# Substitutions in a nanobody against a MIP18 family-like protein

The target is a MIP18 family-like domain-containing protein from Actinomycetota: MAALAEDPSADLVRDLLHGVIDPELGIDIVELGLLREVTVQAGVARIRFTVTTPACPLSGYIEDEIHACLAQAPNLRQVLVESELEPPWRPEDMSEIARQALGWKD

The starting nanobody is: EVQLVESGGGVVQPGGSLRLSCAASGFTLGVVSMAWYRQAAGIERELIASITRGDNINYVDSVKGRFTISRDNSENTMYLQMNSLRAEDTGLYYCARLVIDEYLTYYWGQGTLVTVSS

Structure prediction before any mutation:
Amino acid sequence: MAALAEDPSADLVRDLLHGVIDPELGIDIVELGLLREVTVQAGVARIRFTVTTPACPLSGYIEDEIHACLAQAPNLRQVLVESELEPPWRPEDMSEIARQALGWKD
Amino acid sequence: EVQLVESGGGVVQPGGSLRLSCAASGFTLGVVSMAWYRQAAGIERELIASITRGDNINYVDSVKGRFTISRDNSENTMYLQMNSLRAEDTGLYYCARLVIDEYLTYYWGQGTLVTVSS
């Protein structure tokens, strides 16, 4: 293709978000199951995420880290990041790797 | 019963150092995730540093290079060595045990006060 303006895939964006670490738990937000939406359309990435507890002061931190992480992504003209508290995060949302790292069993 | 007792706070000049201790009882500290938080007047409690059950350590940017979290499993105690203290470090410092049940839950100590005179 002569043009280099193709959108990155949502899968690529999700893979990049492994670089965003929850600083309380030391596990990335993808493995923790914090991502509610990762979409890309017309060069705009939309990220919706949740936090591990409703009283968490980390939503602003995680939002900033998502922006910093995706600022390096090719062919994104805008990144929209939004936190959602409902429905609440549950430990079952974690990957098997995260569950083992944190010693959690269903 | 689970208890966390912080100590080591005090008044110190900018550039000074303090070592905080968090003595745990009722559980084995070395097999859980633990963290230090601080709370300045009129501000929500904020994370400073954490140490996971696998001894992975995380710091927030504002304290990296100045603070060191550690634990001594033989004494069932977690520590926070604070160097190069600044006025902005003034606040009530809490240790916490982080537990995942149906959601993330915190068990807090009573806090120890750190005052950095400006």
């Amino acid at each position: 293709m002569a043009a280099l303006a193709e959108d990155p895939s949502a899968d690529l964006v999700r893979d990049l978000l492994h670089g965003v670490i929850d600083p309380e738990l030391g596990i990335d937000i993808v493995e923790l199951g914090l991502l509610r939406e990762v979409t890309v359309q017309a060069g705009v990435a939309r990220i919706r995420f949740t936090v591990t507890t409703p009283a968490c002061p980390l939503s602003g931190y995680i939002e900033d880290e998502i922006h910093a992480c995706l600022a390096q992504a090719p062919n994104l003209r805008q990144v929209l990041v939004e936190s959602e508290l409902e429905p609440p995060w549950r430990p079952e949302d974690m990957s098997e790797i995260a569950r083992q790292a944190l010693g959690w069993k269903d | 019963e689970v208890q966390l007792v912080e100590s080591g706070g005090g008044v110190v000049q900018p550039g000074g150092s303090l070592r905080l201790s968090c003595a745990a009882s009722g559980f084995t500290l070395g097999v859980v995730s633990m963290a230090w938080y601080r709370q300045a007047a009129g501000i929500e409690r904020e994370l400073i540093a954490s140490i996971t059950r696998g001894d992975n350590i995380n710091y927030v940017d504002s304290v990296k290079g100045r603070f060191t979290i550690s634990r001594d499993n033989s004494e069932n105690t977690m520590y926070l060595q604070m160097n190069s203290l600044r006025a902005e470090d003034t606040g009530l410092y809490y240790c916490a045990r982080l537990v995942i049940d149906e959601y993330l839950t915190y068990y807090w100590g009573q806090g120890t006060l750190v005052t950095v005179s400006s």

Numbering runs sequentially along each chain, without an antibody scheme. Every structure and outcome here is a computed prediction, not a lab measurement.

The site consists mostly of target loops, including P23 to G26, T52 to P57, W89 and W104, with L58, Y61, P91 and L102 contributed by helices. At the start, binder Y37 and Y106 hydrogen-bond to target E24, while binder L47, S50 and L98 pack around it. Binder I100 lies against a hydrophobic patch of target L25, W89, P91, L102 and W104.

Each variant is built on, and compared with, the best design so far, called the parent.

## E102D and Y106T

If E102D and Y106T are introduced into CDR3, binding is predicted to weaken sharply. Binder E102 only grazes target W89, R90 and P91, whereas Y106 hydrogen-bonds to target E24 and packs against E24 and T53. The variant has no reliable pose. Threonine is probably too short to replace tyrosine, though the substitutions are not separated here. Neither is kept.

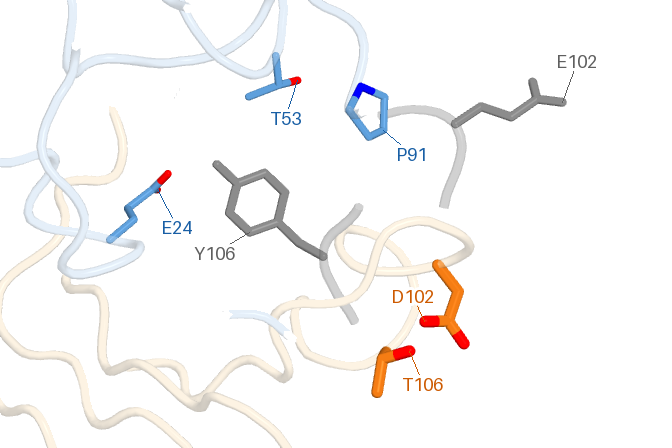
Y106T and E102D on the parent's pose near target E24, T53 and P91, with old side chains gray, new ones orange and target residues blue. Each close-up shows one of several predicted models, with close polar atoms joined by dashes; the text follows the consensus of the predictions, so the two can differ.

## Y103G

The predicted effect of Y103G in CDR3 is favorable. The tyrosine only brushes target T52 and W89, and glycine similarly skims W89 and P91. The gains appear elsewhere: binder T52 now meets target L25, and binder L104 reaches target T53. Removing a bulky, little-used ring may let the loop settle more closely. This variant becomes the parent.

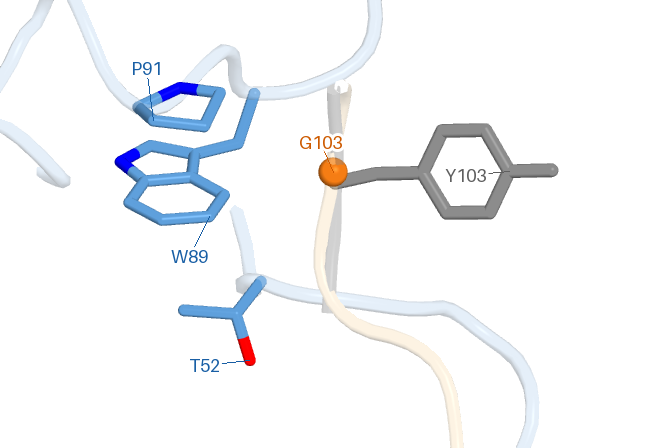
Y103G beside target T52, W89 and P91.

## I100L

When I100L is introduced into CDR3, modelled binding is greatly weakened. Isoleucine contacts target L25, P91, L102 and W104; leucine keeps only L102 and picks up W89. Both are hydrophobic and equal in size, so the position of the branch probably matters. I100 stays.

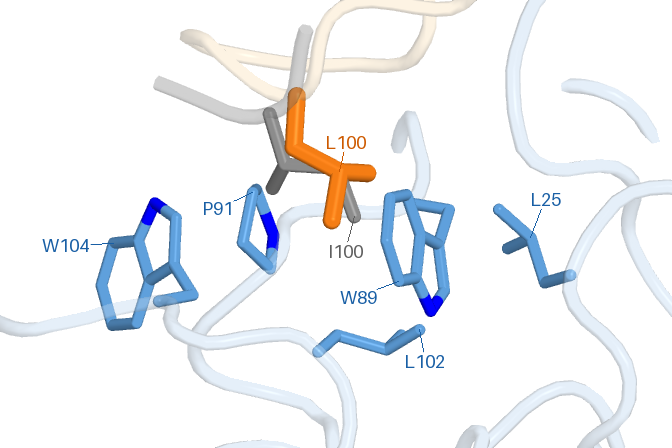
I100L among target L25, W89, P91, L102 and W104.

## S50E and Y106F

What S50E with Y106F does to predicted binding is reduce it severely, leaving no dependable pose. In the parent, S50 in CDR2 hydrogen-bonds to the backbone of target P23 and E24, while Y106 bonds to E24 and also lies against target T53, A55 and C56. Glutamate would bring negative charge toward E24, and phenylalanine lacks the bonding hydroxyl. Either could be responsible, and both are dropped.

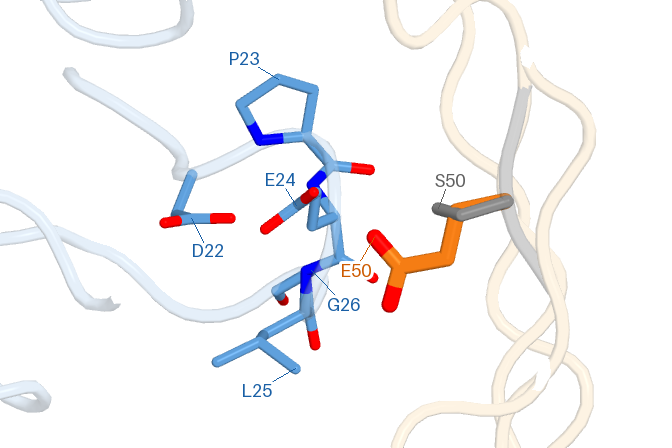
S50E on the parent's pose, beside target D22 through G26.

## D101M

If D101M goes into CDR3, binding is expected to weaken greatly. Binder D101 has a backbone hydrogen bond to target W104, and the variant cannot be placed with confidence. Methionine could form the same backbone bond, so that contact does not explain the loss; perhaps aspartate helps shape the loop. D101 stays.

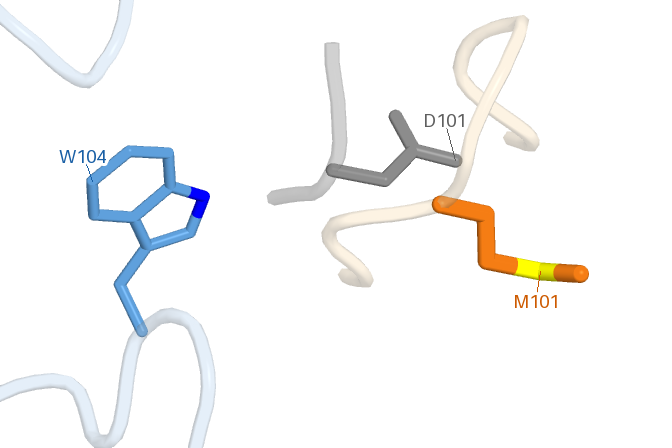
D101M on the parent's pose, next to target W104.

## S33G and I100L

The computed effect of S33G with I100L is strongly detrimental. S33 in CDR1 lightly touches target L102, while glycine makes no lasting contact. Binder L100 this time meets target W89, P91 and W104 but misses L25 and L102. Since I100L does poorly alone, it may account for the result without S33G. The parent stands.

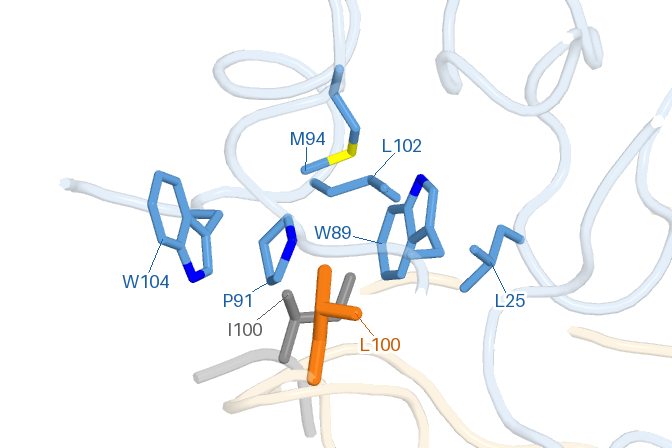
I100L with target L25, W89, P91, M94, L102 and W104.

## I57T

When I57T is introduced into CDR2, predicted binding is essentially unchanged. Neither side chain holds a contact with the target, which likely explains why a more polar residue is tolerated. The substitution is not carried forward.

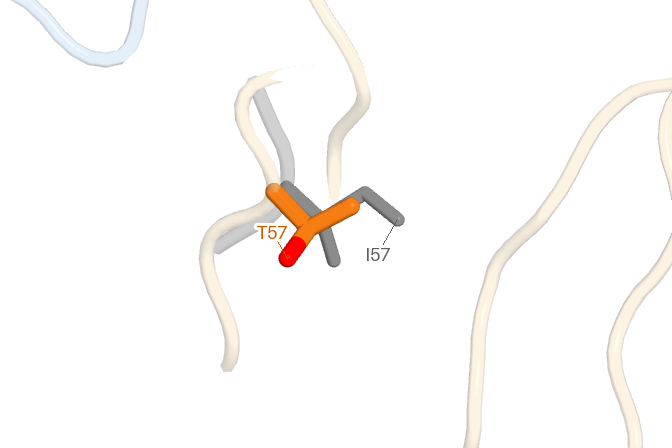
I57T, with no target residue near enough to draw.

## S33T and Y106R

The S33T and Y106R variant reduces modelled binding. Binder T33 just grazes target E24 and L102. Binder R106 forms a salt bridge with target E24 and both hydrogen-bonds to and rests against T53, but the tyrosine's packing with E24, A55 and C56 disappears. Binder T52 also loses target L25. A charge pair may not repay the loss of the ring, although S33T could contribute. Neither is kept.

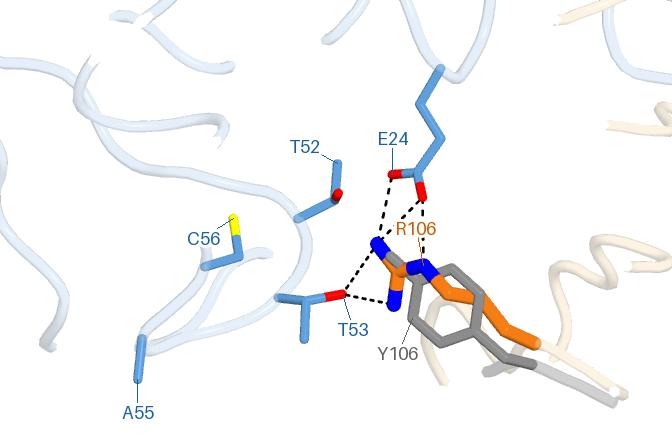
Y106R near target E24, T52, T53, A55 and C56.

## N58S and D101N

If N58S and D101N are introduced together, predicted binding falls steeply. In the parent, N58 in CDR2 rests on target P23, and D101 has its backbone bond to target W104. One substitution shortens a side chain and the other removes a charge, but with no trustworthy pose the cause stays open. Both are discarded.

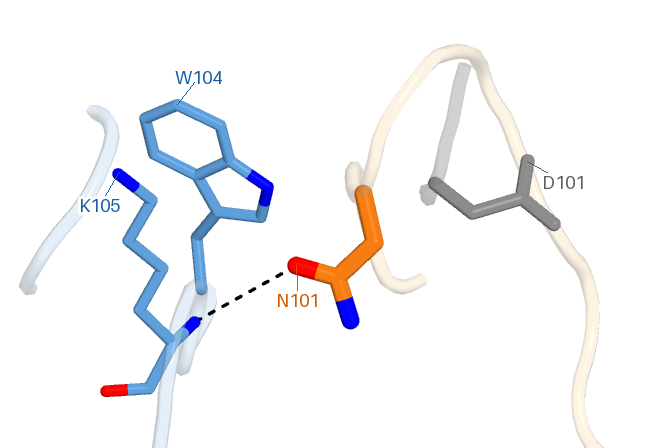
D101N near target W104 and K105.

## T52Q and G103L

The predicted effect of binder substitutions T52Q and G103L is very unfavorable, and no clear pose emerges. T52 in CDR2 had packed against target L25, with binder G103 skimming target W89 and P91. Leucine may restore the bulk that Y103G removed, or the longer glutamine may fit poorly beside L25. The parent is unchanged.

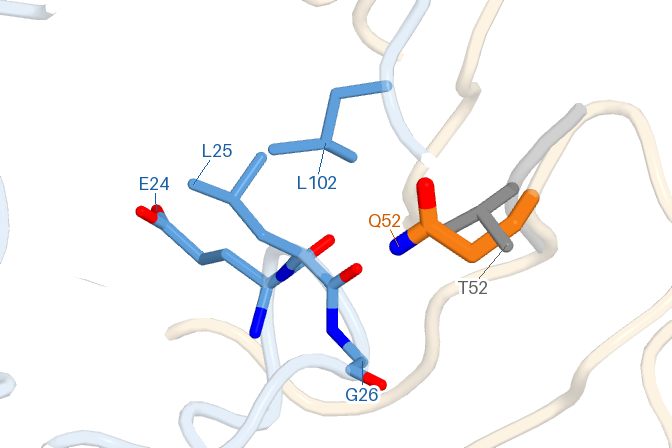
T52Q on the parent's pose, near target E24, L25, G26 and L102.

## R53Y and L104F

When R53Y and L104F enter the parent, computed binding is much weaker. R53 in CDR2 had contacted target L102 and G103 and formed a salt bridge with target D106, while L104 in CDR3 lay against target T52 and T53. Rigid aromatic rings may be hard to accommodate, but the variant's placement is too uncertain to tell. Neither is kept.

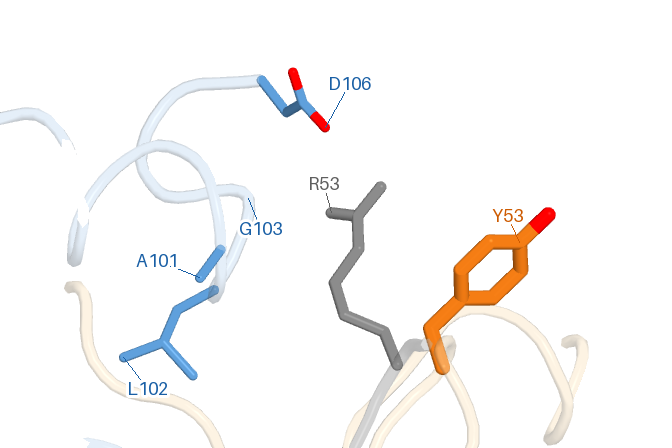
R53Y on the parent's pose, near target A101, L102, G103 and D106.

## I100L and E102D

Pairing I100L with E102D cuts predicted binding heavily and gives no reliable pose. Binder I100 sits on the target's hydrophobic patch, while E102 merely brushes target P91. I100L is the likelier cause given its result alone, though the shorter acid may add to it. The parent stands.

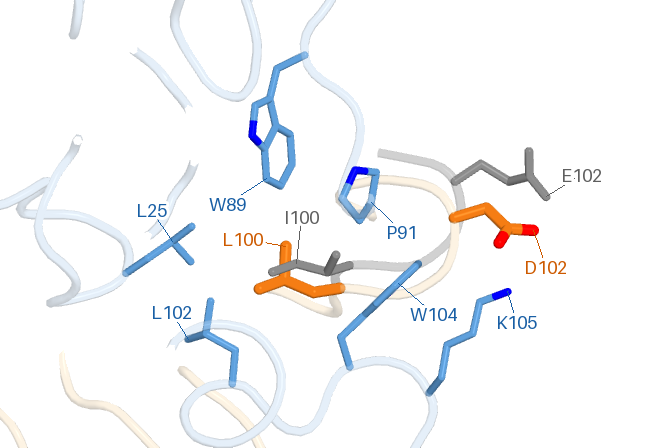
I100L and E102D on the parent's pose, with target L25, W89, P91, L102 and W104.

## R53S

If R53S is introduced into CDR2, binding is predicted to weaken. Serine gives up the salt bridge to target D106 and the packing against target L102 and G103, leaving only glancing contact with A101 and L102. Those losses, with nothing to offset them, plausibly explain the drop. Serine is not adopted.

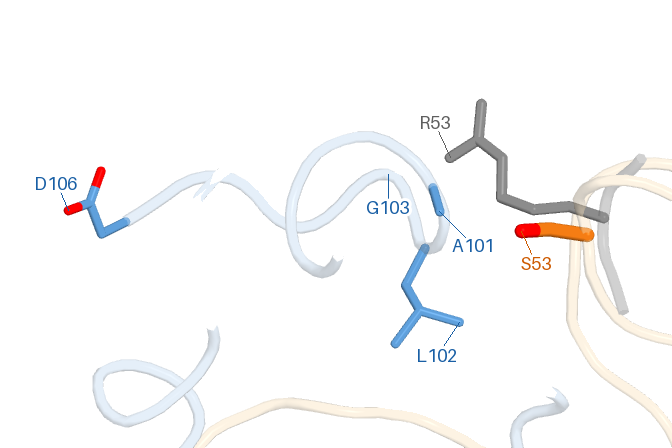
R53S beside target A101, L102, G103 and D106.

## R53L and N58F

The modelled effect of R53L with N58F, both in CDR2, is favorable. Binder F58 keeps the contact with target P23 and adds Y61, both good partners for an aromatic ring. Binder L53 loses the arginine's interactions and holds no contact of its own. Binder L47 and S50 also stop packing against target E24, and binder N56 loses a hydrogen bond to the backbone of target G26.

The new aromatic packing may outweigh these losses, but neither substitution is tested alone. Both carry forward into the new parent.

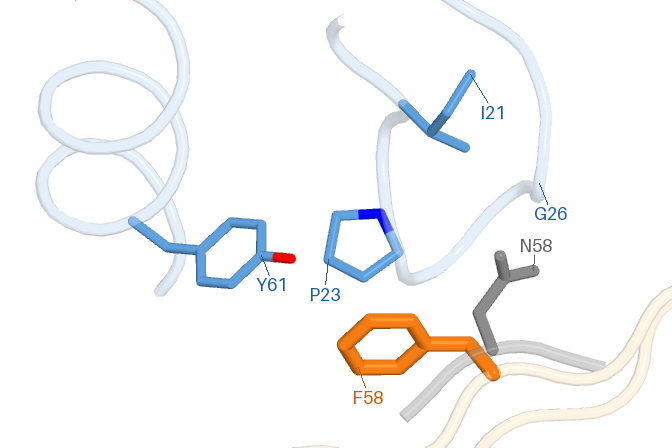
N58F with target I21, P23, G26 and Y61.

## L98I

When L98I is introduced into CDR3, predicted binding is weakened. Both side chains pack against target E24, so the contacts do not explain the difference. Branching nearer the backbone may suit this spot less well. L98 stays.

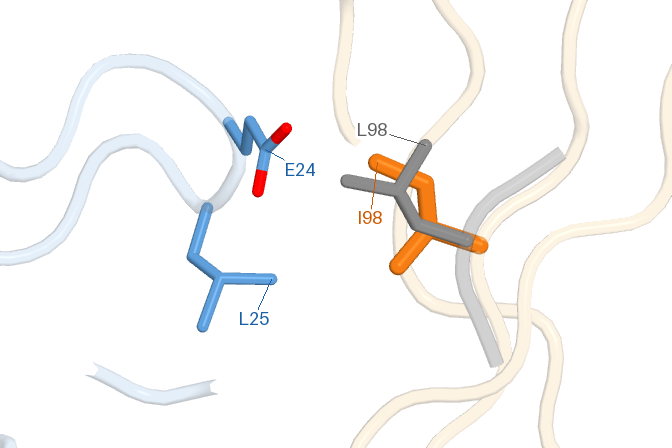
L98I beside target E24 and L25.

## F58N and L104R

What F58N with L104R does to expected binding is reduce it drastically, with no convincing pose. The reversion removes the ring that meets target P23 and Y61, while arginine puts a long, charged side chain where leucine met target T52 and T53. Both could hurt, and neither is kept.

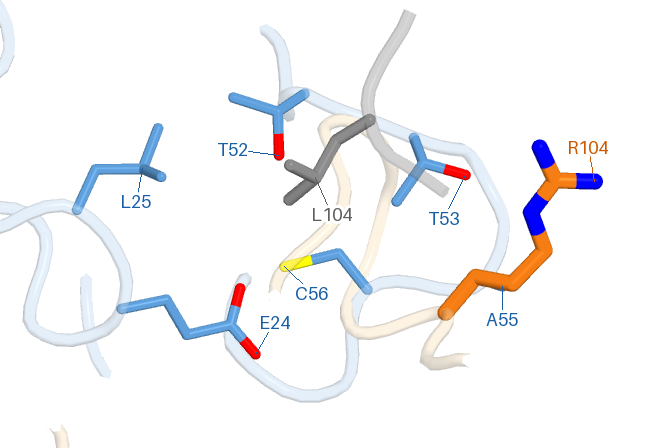
L104R on the parent's pose, near target E24, L25, T52, T53, A55 and C56.

## D101I

If D101I goes into CDR3, binding is predicted to weaken. In this parent, D101 only grazes target P91 and W104, and isoleucine does the same. The contacts again offer no explanation, though a role in loop shape would fit all the replacements tried. D101 stays.

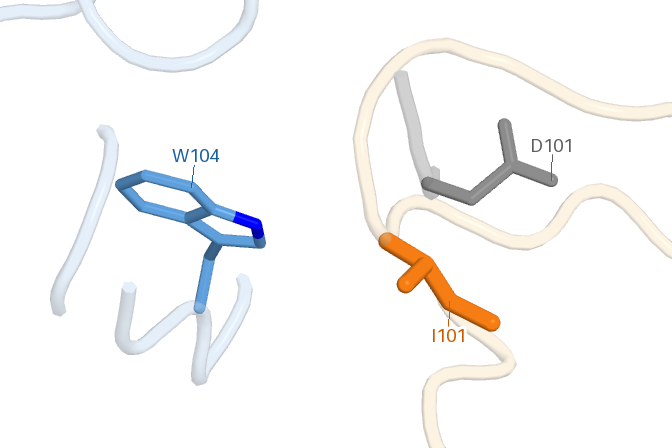
D101I next to target W104.

## F58R and L104I

The computed effect of F58R with L104I is detrimental. Binder R58 keeps target P23 but trades Y61 for I21, and binder I104 keeps target T52 but trades T53 for W89. The new contacts seem poorer replacements, although the loss cannot be assigned to either substitution. The parent stands.

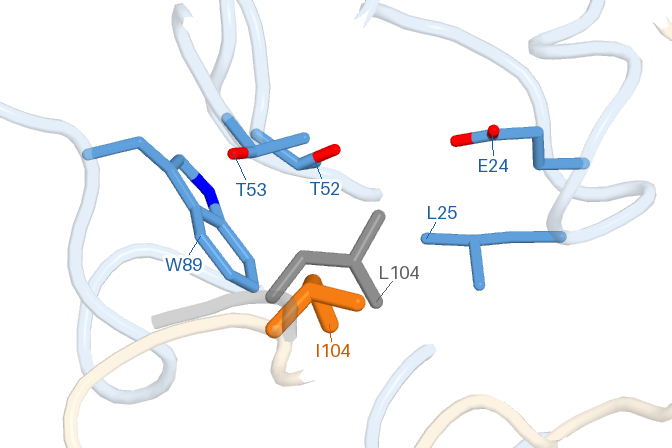
L104I among target E24, L25, T52, T53 and W89.

## S50D and T52I

When S50D and T52I are introduced into CDR2, modelled binding is weakened. Binder D50 loses serine's hydrogen bond to the backbone of target P23 and places a negative charge near target E24. Binder I52 keeps target L25 and adds E24, and binder Y106 gains target P57. Repulsion and the lost bond probably outweigh the extra packing. Neither substitution is kept.

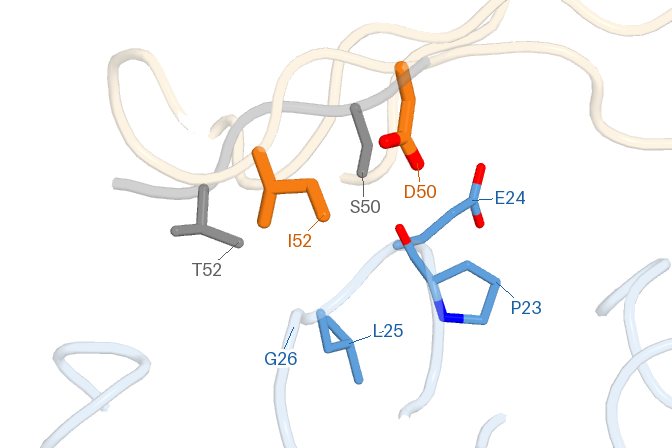
S50D and T52I beside target P23, E24, L25 and G26.

## The final design

The best design is the R53L and N58F variant, which also carries Y103G: EVQLVESGGGVVQPGGSLRLSCAASGFTLGVVSMAWYRQAAGIERELIASITLGDNIFYVDSVKGRFTISRDNSENTMYLQMNSLRAEDTGLYYCARLVIDEGLTYYWGQGTLVTVSS

It is predicted to bind far better than the starting nanobody, with moderate confidence in the modelled interface.

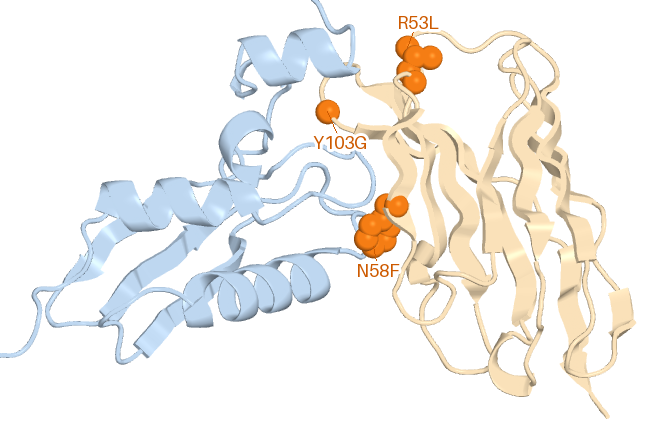
The final complex, with the target pale blue, the binder pale orange, and the R53L, N58F and Y103G side chains as orange spheres.

## What this target wants from a binder

The predictions favor surrounding target E24 with neutral hydrogen-bond donors and close packing. Binder Y37 and Y106 bond to it, S33 bonds to its backbone, and L98 packs alongside. The Y106 ring also covers target T53, A55 and C56, while the small binder S50 bonds to the backbone of target P23.

Around that center, they favor hydrophobic side chains of particular shapes: isoleucine at binder position 100 against target P91 and W104, leucine at 104 against target T52 and T53, and phenylalanine at 58, introduced together with L53, against target P23 and Y61. Binder V32, L47 and T52 add further packing. In CDR3, G103 and D101 are preferred despite making little contact.

The single substitutions argue against swapping leucine and isoleucine at binder positions 98 and 100, putting a hydrophobic residue at 101, or shortening R53 to serine. Less directly, the paired ones argue against an acid at binder position 50, renewed bulk at 103, and replacing L104 or Y106.